# A minibinder against bacterial thioredoxin, step by step

The target is a bacterial thioredoxin: MRLLMIAAMLLLTTTAMAEIPSATDAVISQALTSGKPTVIDLGARTCIPCKKMAPILEGLSREYRSKASVLFIDVHEDKAAASKFRVQMIPTQIFFNGQGKEVKRHVGFMDRTDIVKELKAAGLK

The starting minibinder is: DLLFFIVFIIFARMRREILREIERLDREIERLGPKYKNNYPLEEPKNPEVRRRRRRSERLIRIDERLEKILYYMEIAFRIYQIMWLLD

Structure prediction before any mutation:
Amino acid sequence: MRLLMIAAMLLLTTTAMAEIPSATDAVISQALTSGKPTVIDLGARTCIPCKKMAPILEGLSREYRSKASVLFIDVHEDKAAASKFRVQMIPTQIFFNGQGKEVKRHVGFMDRTDIVKELKAAGLK
Amino acid sequence: DLLFFIVFIIFARMRREILREIERLDREIERLGPKYKNNYPLEEPKNPEVRRRRRRSERLIRIDERLEKILYYMEIAFRIYQIMWLLD
């Protein structure tokens, strides 16, 4: 009886918050000097295509956490970020190679397959 | 308990209606300009119809995020209650 209750509790899916917190400058600097490829998604919590990106970024961050850096910047939390990265439209994905150099950027919604393709081009194994 | 599930269902229905309205507003904005498909300019839109719909969508998204957090913490609280019940 108690094992069935524990199993039922484990089968109840938690509504996990499927959002990566906004990266700080320290986290960004660490990612760009890590030797791994990095994707930075600039967006906002109230932007509909940005909300579609959130679960994709979270899943990629978990899947590739040792092989690539998957970061998110909230341009409303970090008001300098849009100017710093020269972004006028969100979401925007900026790809960096293992040497920390920008190799590609994409404006608009970008699905998982395309992000992985660009990460591989940037050095993902 | 039954009261917990009733409140949970009410909030879940509210989220469903809010998400439906957000999608309707998104489609209306896309009809007003193809440049808005999958894109969100950081500059305030000059077209008042786009601006109004964007502002309403932003408000609804904030409400949905609060509901999502409420439901998340209710689920955690219920799981803690179940664990405490088993230790009794």

Every structure and binding outcome described here is a computed prediction, not a measurement.

## The binder's loop and the surface around target I48

Step 1 changes K to W at position 35 of the binder, and the variant is predicted to come out about level with the starting design. In this loop position, lysine only grazes target M89, while the larger indole rests against it. Binder Y40 also gains target P49, but binder K69 loses target M17, so the changes may offset one another. The start remains the working design, the best so far and the base for the next step.

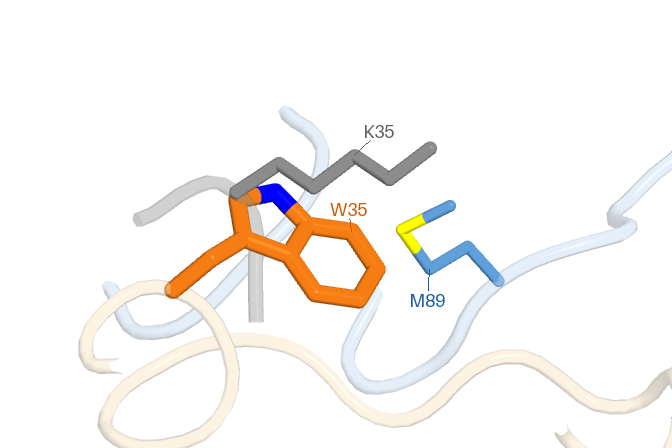
K to W at position 35 beside target M89, with the old side chain gray, the new one orange and target residues blue. These views use one predicted model apiece and draw its polar contacts as dashes; some don't hold up in repeat predictions, and the text doesn't count them.

Step 2 combines N to Y at position 39, S to V at position 57 and I to K at position 61, which shift predicted binding very unfavorably. Beforehand, binder N39 lies against target M89, S57 brushes target I48, and I61 meets target T46 and K51. The variant cannot be placed reliably, so its contacts are unknown. Crowding in the loop or a new positive charge near target K51 could be responsible. All three are dropped.

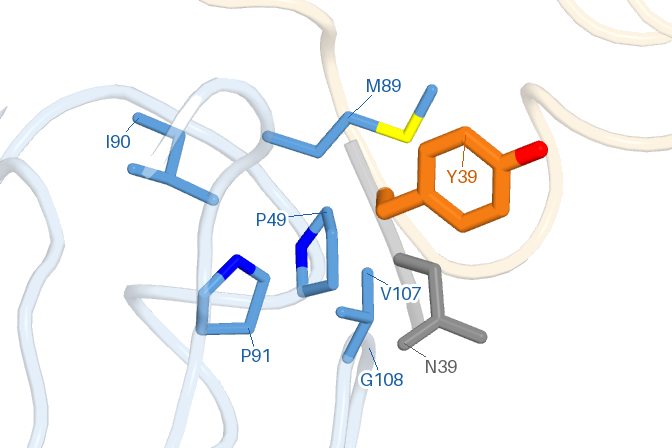
N to Y at position 39, with target M89, I90, P91 and G108.

Step 3 brings Y to W at position 40, E to D at position 65 and R to Y at position 79, and the binder is expected to be stronger than the working design. Binder W40 keeps the tyrosine's contacts with target C47 and I90, including the backbone hydrogen bond to I90, and its broader ring also reaches target I48 and P49. Binder D65 preserves the salt bridge to target K51 and stays near the like charge of target E19.

Where R79 hydrogen-bonds to the backbone of target M9, Y79 bonds to that of target L10 and lies across target M9, L10 and T13. Among other gains, binder D26 forms a salt bridge with target K52. Wider aromatic contact is a plausible explanation, though no substitution is isolated. All three enter the working design.

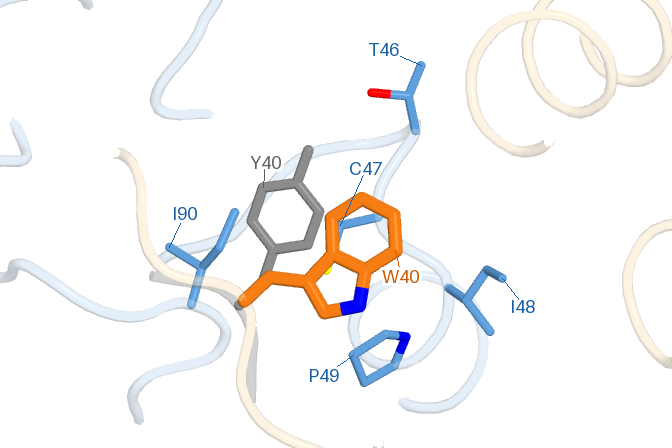
Y to W at position 40, with target C47, I48, P49 and I90.

Step 4 tests W to F at position 40 with L to Q at position 42, a pair predicted to fall far behind the working design. Binder W40 and L42 hold the loop to target I90 and Q88 through backbone hydrogen bonds and packing. No dependable model of the new complex emerges, but a smaller ring and a polar replacement for leucine may weaken the nonpolar cover around those bonds. Neither is kept.

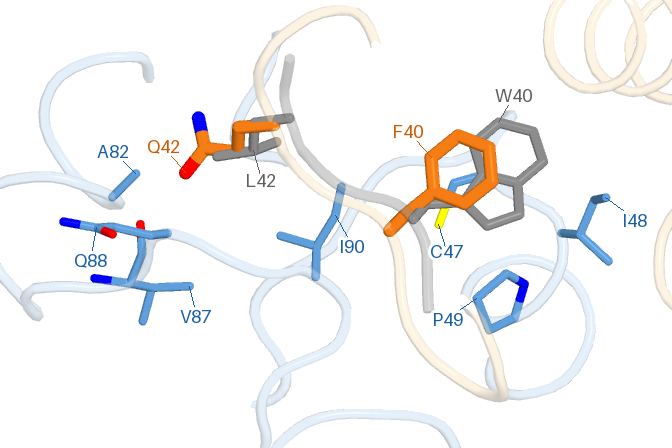
W to F at position 40 and L to Q at position 42, with target C47, I48, P49, Q88 and I90.

In step 5, W to Y at position 40, S to I at position 57 and Q to L at position 82 shift modelled binding unfavorably. The tyrosine keeps its backbone bond but gives up target I48 and P49. Binder I57 meets target I48 as serine does. Binder L82 cannot make glutamine's hydrogen bond to target R2, loses target I6 and only skims target M5. Losses at either end of the interface could contribute, and the working design stands.

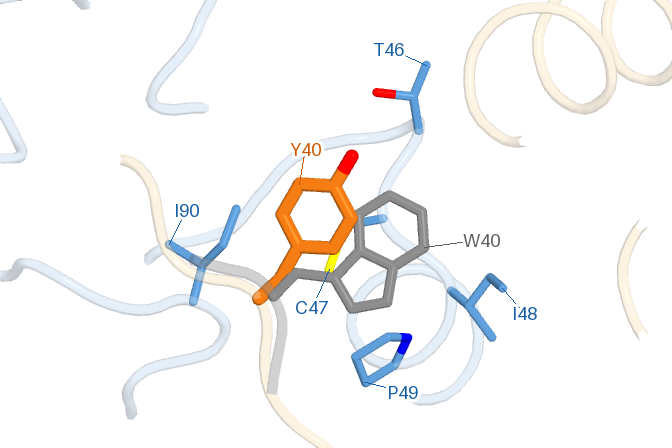
W to Y at position 40, with target C47, I48, P49 and I90.

## Around target K51, K52 and T13

Step 6 changes K to L at position 37, giving what is predicted to be a weaker binder. The lysine sits near the like charge of target K52, whereas L37 removes that charge and hydrogen-bonds to K52 through its backbone. Elsewhere, however, binder D26 loses its salt bridge to target K52, I22 leaves target I48, and N38 no longer lies against target F109. These losses appear to outweigh the local relief, and K37 stays.

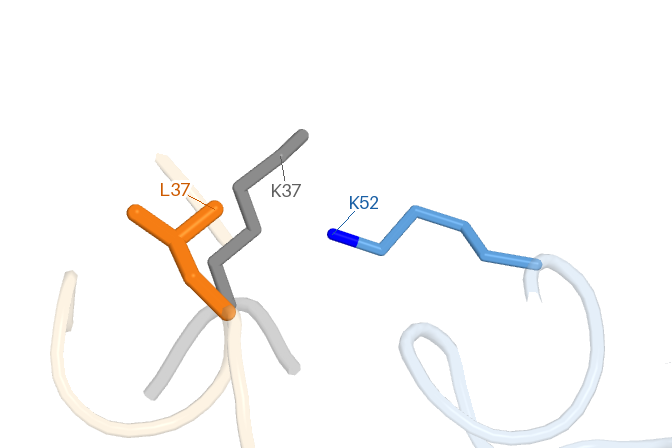
K to L at position 37, beside target K52.

Step 7 tests D to L at position 26, D to E at position 65 and E to D at position 75, which are expected to finish behind the working design. Uncharged L26 loses the salt bridge to target K52, along with the contact to target I48. Binder E65 loses its bridge to target K51 but remains near target E19. Binder D75 keeps target T13 and adds a hydrogen bond to target T15, apparently too little compensation. The set is discarded.

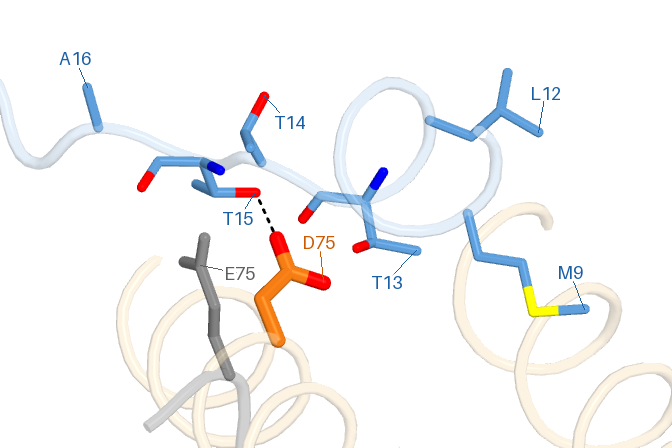
E to D at position 75, with target M9, T13, T14 and T15.

In step 8, E to Q at position 75 leaves predicted binding about where it was. Both side chains rest on target T13. They are similar in size and differ in charge, which suggests that this contact does not need an acid. The working design keeps E75.

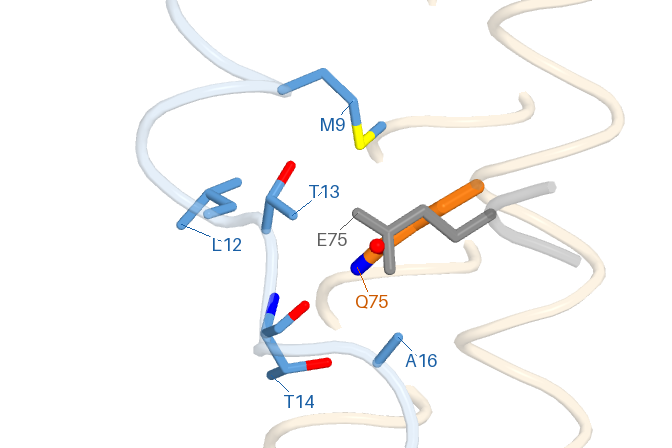
E to Q at position 75, with target M9, L12, T13 and T14.

## The loop beside target M89 and the binder's helices

Step 9 changes N to A at position 39, and the model makes this a stronger binder than the working design. Alanine keeps the contact with target M89 while giving up asparagine's hydrogen bond to the backbone of target G108. Binder F5 gains target M5, A8 and M9, and W40 loses its packing against target I90. A methyl group may suit the nonpolar methionine better than an amide, which is costly to remove from water, though the distant gains could also matter. A39 is carried forward.

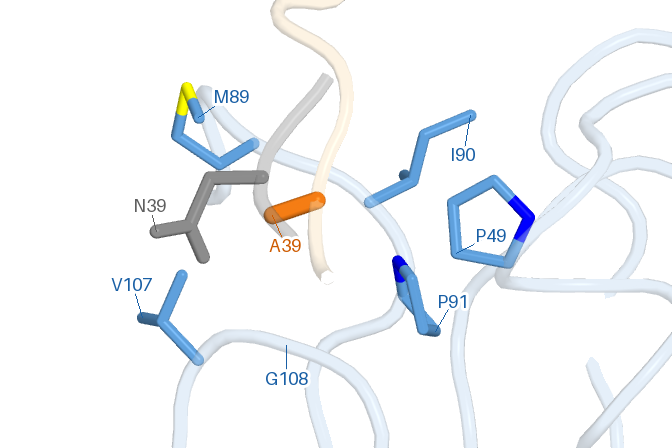
N to A at position 39, with target M89, I90, P91 and G108.

Step 10 pairs S to A at position 57 with E to K at position 68, and is predicted to come out ahead of the working design. Binder A57 meets target I48, as serine does. Binder E68 only brushes target T15, A16 and M17, while K68 sits near target K51, a seemingly unhelpful pairing of like charges. The contacts do not explain the gain, although alanine's preference for helices might contribute. Both substitutions are kept.

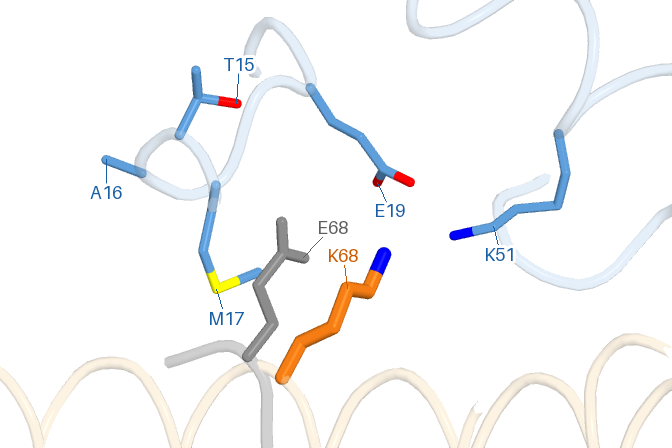
E to K at position 68, with target T15, A16, M17, E19 and K51.

In step 11, F to T at position 8, W to Y at position 40 and R to F at position 59 shift computed binding sharply for the worse. Y40 keeps all the tryptophan's partners here, and position 59 has no lasting target contact with either side chain. The small T8 loses phenylalanine's hold on target M9, while binder F78 loses target M5 and M9, and D1 loses target M5. A loosened grip on the target's N-terminal helix may be part of the cost. None is adopted.

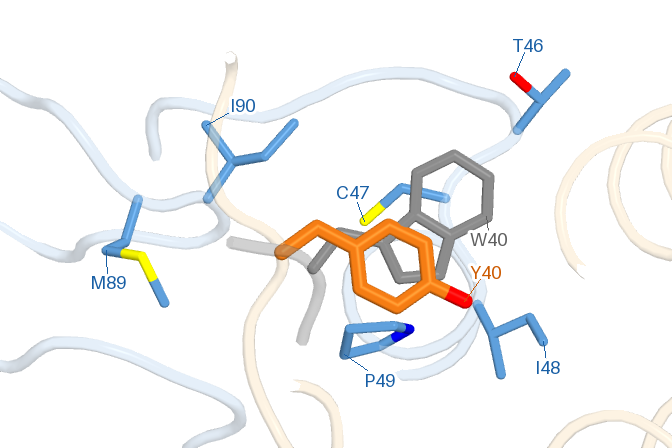
W to Y at position 40, with target C47, I48, P49, M89 and I90.

Step 12 restores two starting residues, A to N at position 39 and W to Y at position 40, and the binder is expected to be weaker. N39 still meets target M89, while Y40 trades packing against target I48 for target I90. Binder F5 and F78 both lose target M5. The result agrees with steps 3 and 9 without separating the two positions, and A39 and W40 stay.

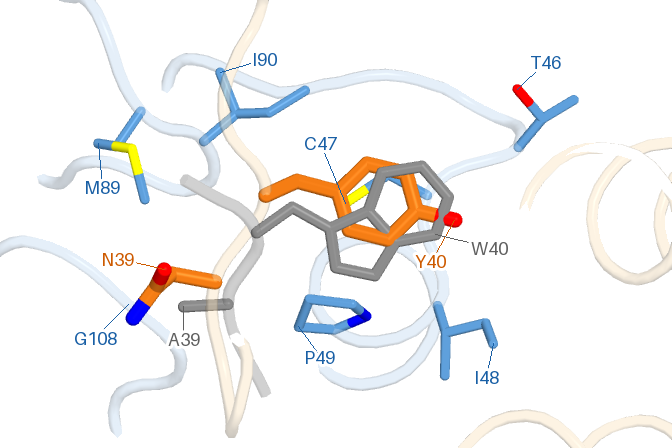
A to N at position 39 and W to Y at position 40, with target I48, P49, M89 and I90.

## Along the target's N-terminal helix

Step 13 tests E to Q at position 75 with W to E at position 85, and is predicted to finish roughly level with the working design. Where E75 only grazes the target, Q75 settles against target M9 and T13 and hydrogen-bonds to target T14. Binder E85 replaces tryptophan's packing against target R2 with a salt bridge. New polar bonds compete with water, which may explain why they bring no clear benefit. The working design is unchanged.

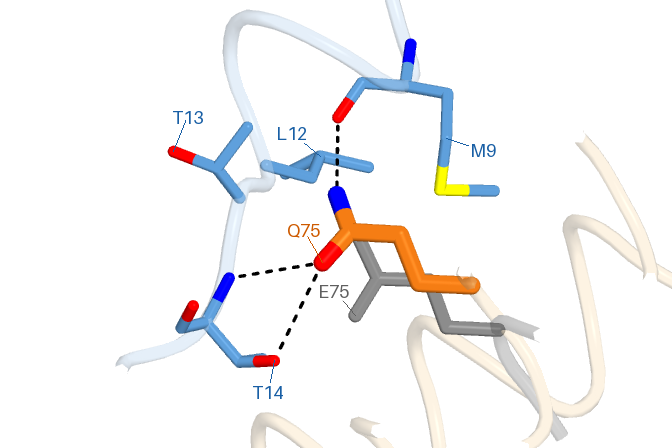
E to Q at position 75, with target M9, L12, T13 and T14.

In step 14, F to Y at position 8, I to V at position 18 and E to Q at position 75 leave modelled binding essentially unmoved. Binder Y8 keeps target M9 and adds both packing and a hydrogen bond at target L12. Q75 lies against target M9 and T13, hydrogen-bonding to the latter, and position 18 has no stable target contact before or after. Either ring seems acceptable at position 8, but the set is not carried forward.

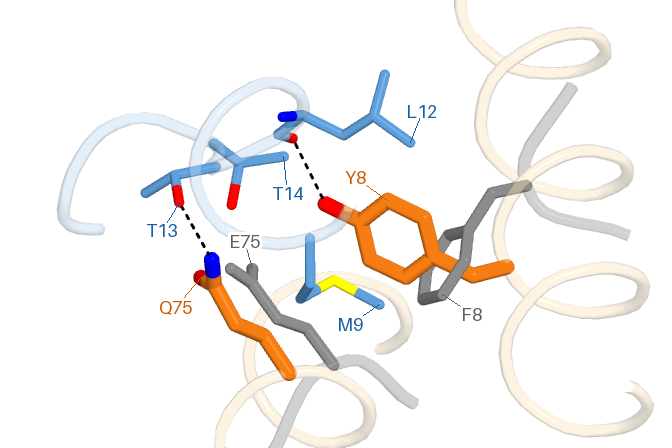
F to Y at position 8 and E to Q at position 75, with target M9, L12, T13 and T14.

## The binder's second helix and its neighbors

Step 15 changes R to M at position 54, yielding a binder predicted to be stronger than the working design. Neither side chain makes a persistent target contact, and the only gain is a distant hydrogen bond from binder Y79 to the backbone of target M9. Local contacts therefore offer no explanation. Removing a charge from an arginine-rich stretch may steady the helix. M54 joins the working design.

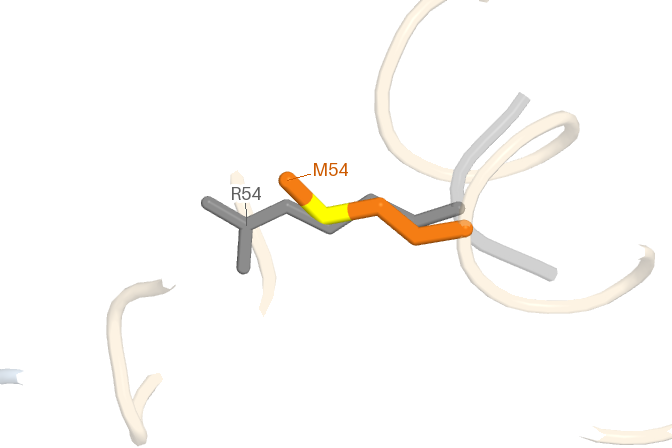
R to M at position 54, with no target residue close enough to be drawn.

Step 16 tests F to M at position 8, W to T at position 40 and Y to F at position 72, which are expected to land far behind the working design. Binder M8 loses target M9, and F72 loses target M17. T40 retains the backbone bond to target I90 but no longer covers target C47, I48 and P49. That bond apparently cannot make up for packing lost at all three sites, and the set is rejected.

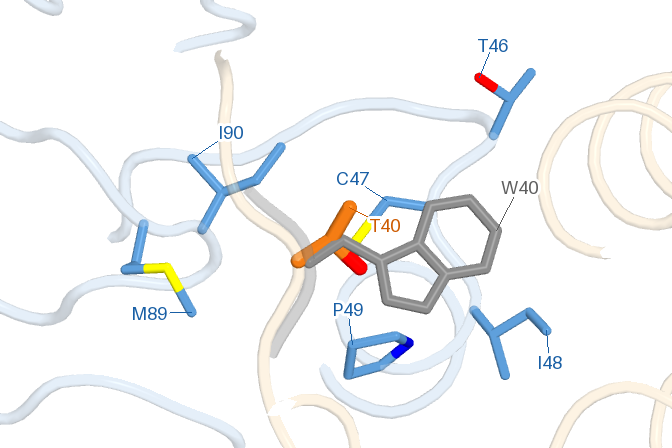
W to T at position 40, with target C47, I48, P49 and I90.

In step 17, I to E at position 63 leaves predicted binding much as it was. Neither residue engages the target consistently, which probably explains why so large a change in chemistry is tolerated. The working design keeps I63.

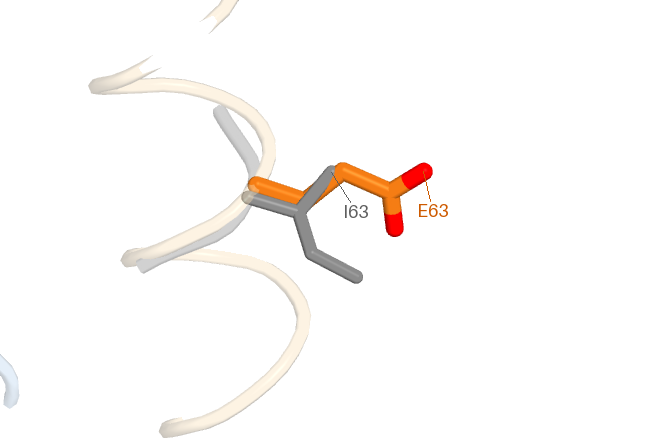
I to E at position 63, with no target residue near enough to be shown.

Step 18 makes W to E at position 85 alone, and the binder is predicted to be about as strong as the working design. As in step 13, a ring lying against target R2 gives way to a salt bridge. Arginine can pair with either aromatic or acidic groups, and here they seem interchangeable. W85 stays.

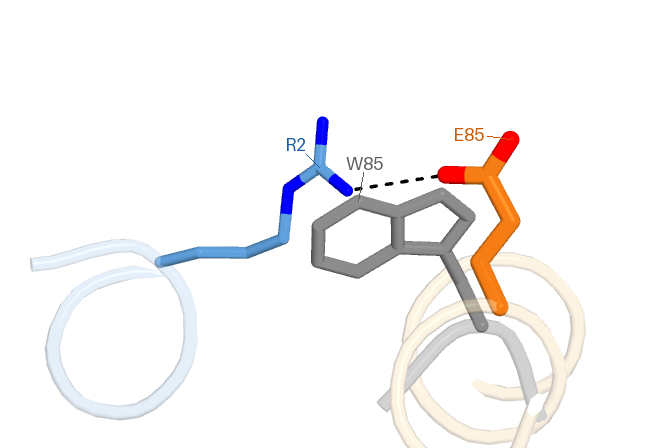
W to E at position 85 beside target R2, with the old binder laid onto the new pose.

## The whole interface

The best design overall comes from step 15 and is predicted to bind far better than the start, with a confidently modelled interface. It carries the new residues A39, W40, M54, A57, D65, K68 and Y79.

Its sequence is: DLLFFIVFIIFARMRREILREIERLDREIERLGPKYKNAWPLEEPKNPEVRRRMRRAERLIRIDDRLKKILYYMEIAFYIYQIMWLLD

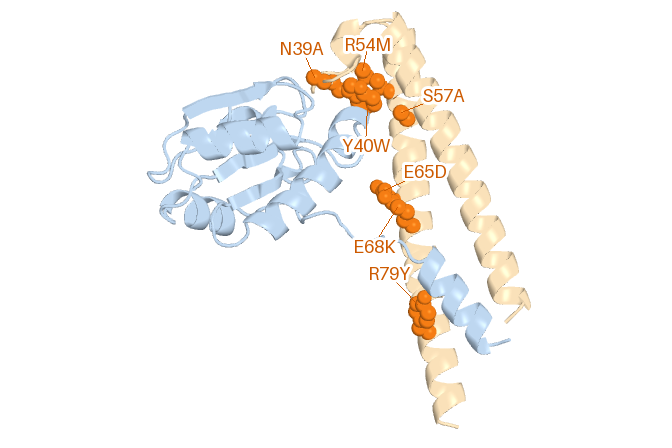
The final complex, with the target pale blue, the binder pale orange and side chains that differ from the start as orange spheres.

The predictions favor a binder loop whose backbone, at positions 38, 40 and 42, hydrogen-bonds to target F109, I90 and Q88. They prefer a small alanine at 39 against target M89 and a broad tryptophan at 40 over target C47, I48 and P49, with nonpolar L42 and I61 retained nearby. The evidence for positions 40, 42 and 61 comes only from combined substitutions.

On the helices, the favored designs have acids at 26 and 65 facing target K52 and K51, aromatic rings at 8, 78 and 79 around target M9, tyrosine at 72 on target M17, and glutamine at 82 bonding to target R2. Methionine at 54, and A57 together with K68, are favored for reasons the contacts leave open. Positions 35, 63 and 85 tolerate the changes tried, as does 75 with glutamine.

The predictions argue against sets that shrink the ring at 40, remove the ring at 8, put polar side chains at 42 or 61, or break the salt bridges to the target's lysines. They also discourage leucine at 37, where removing an apparent charge repulsion comes with lost contacts elsewhere.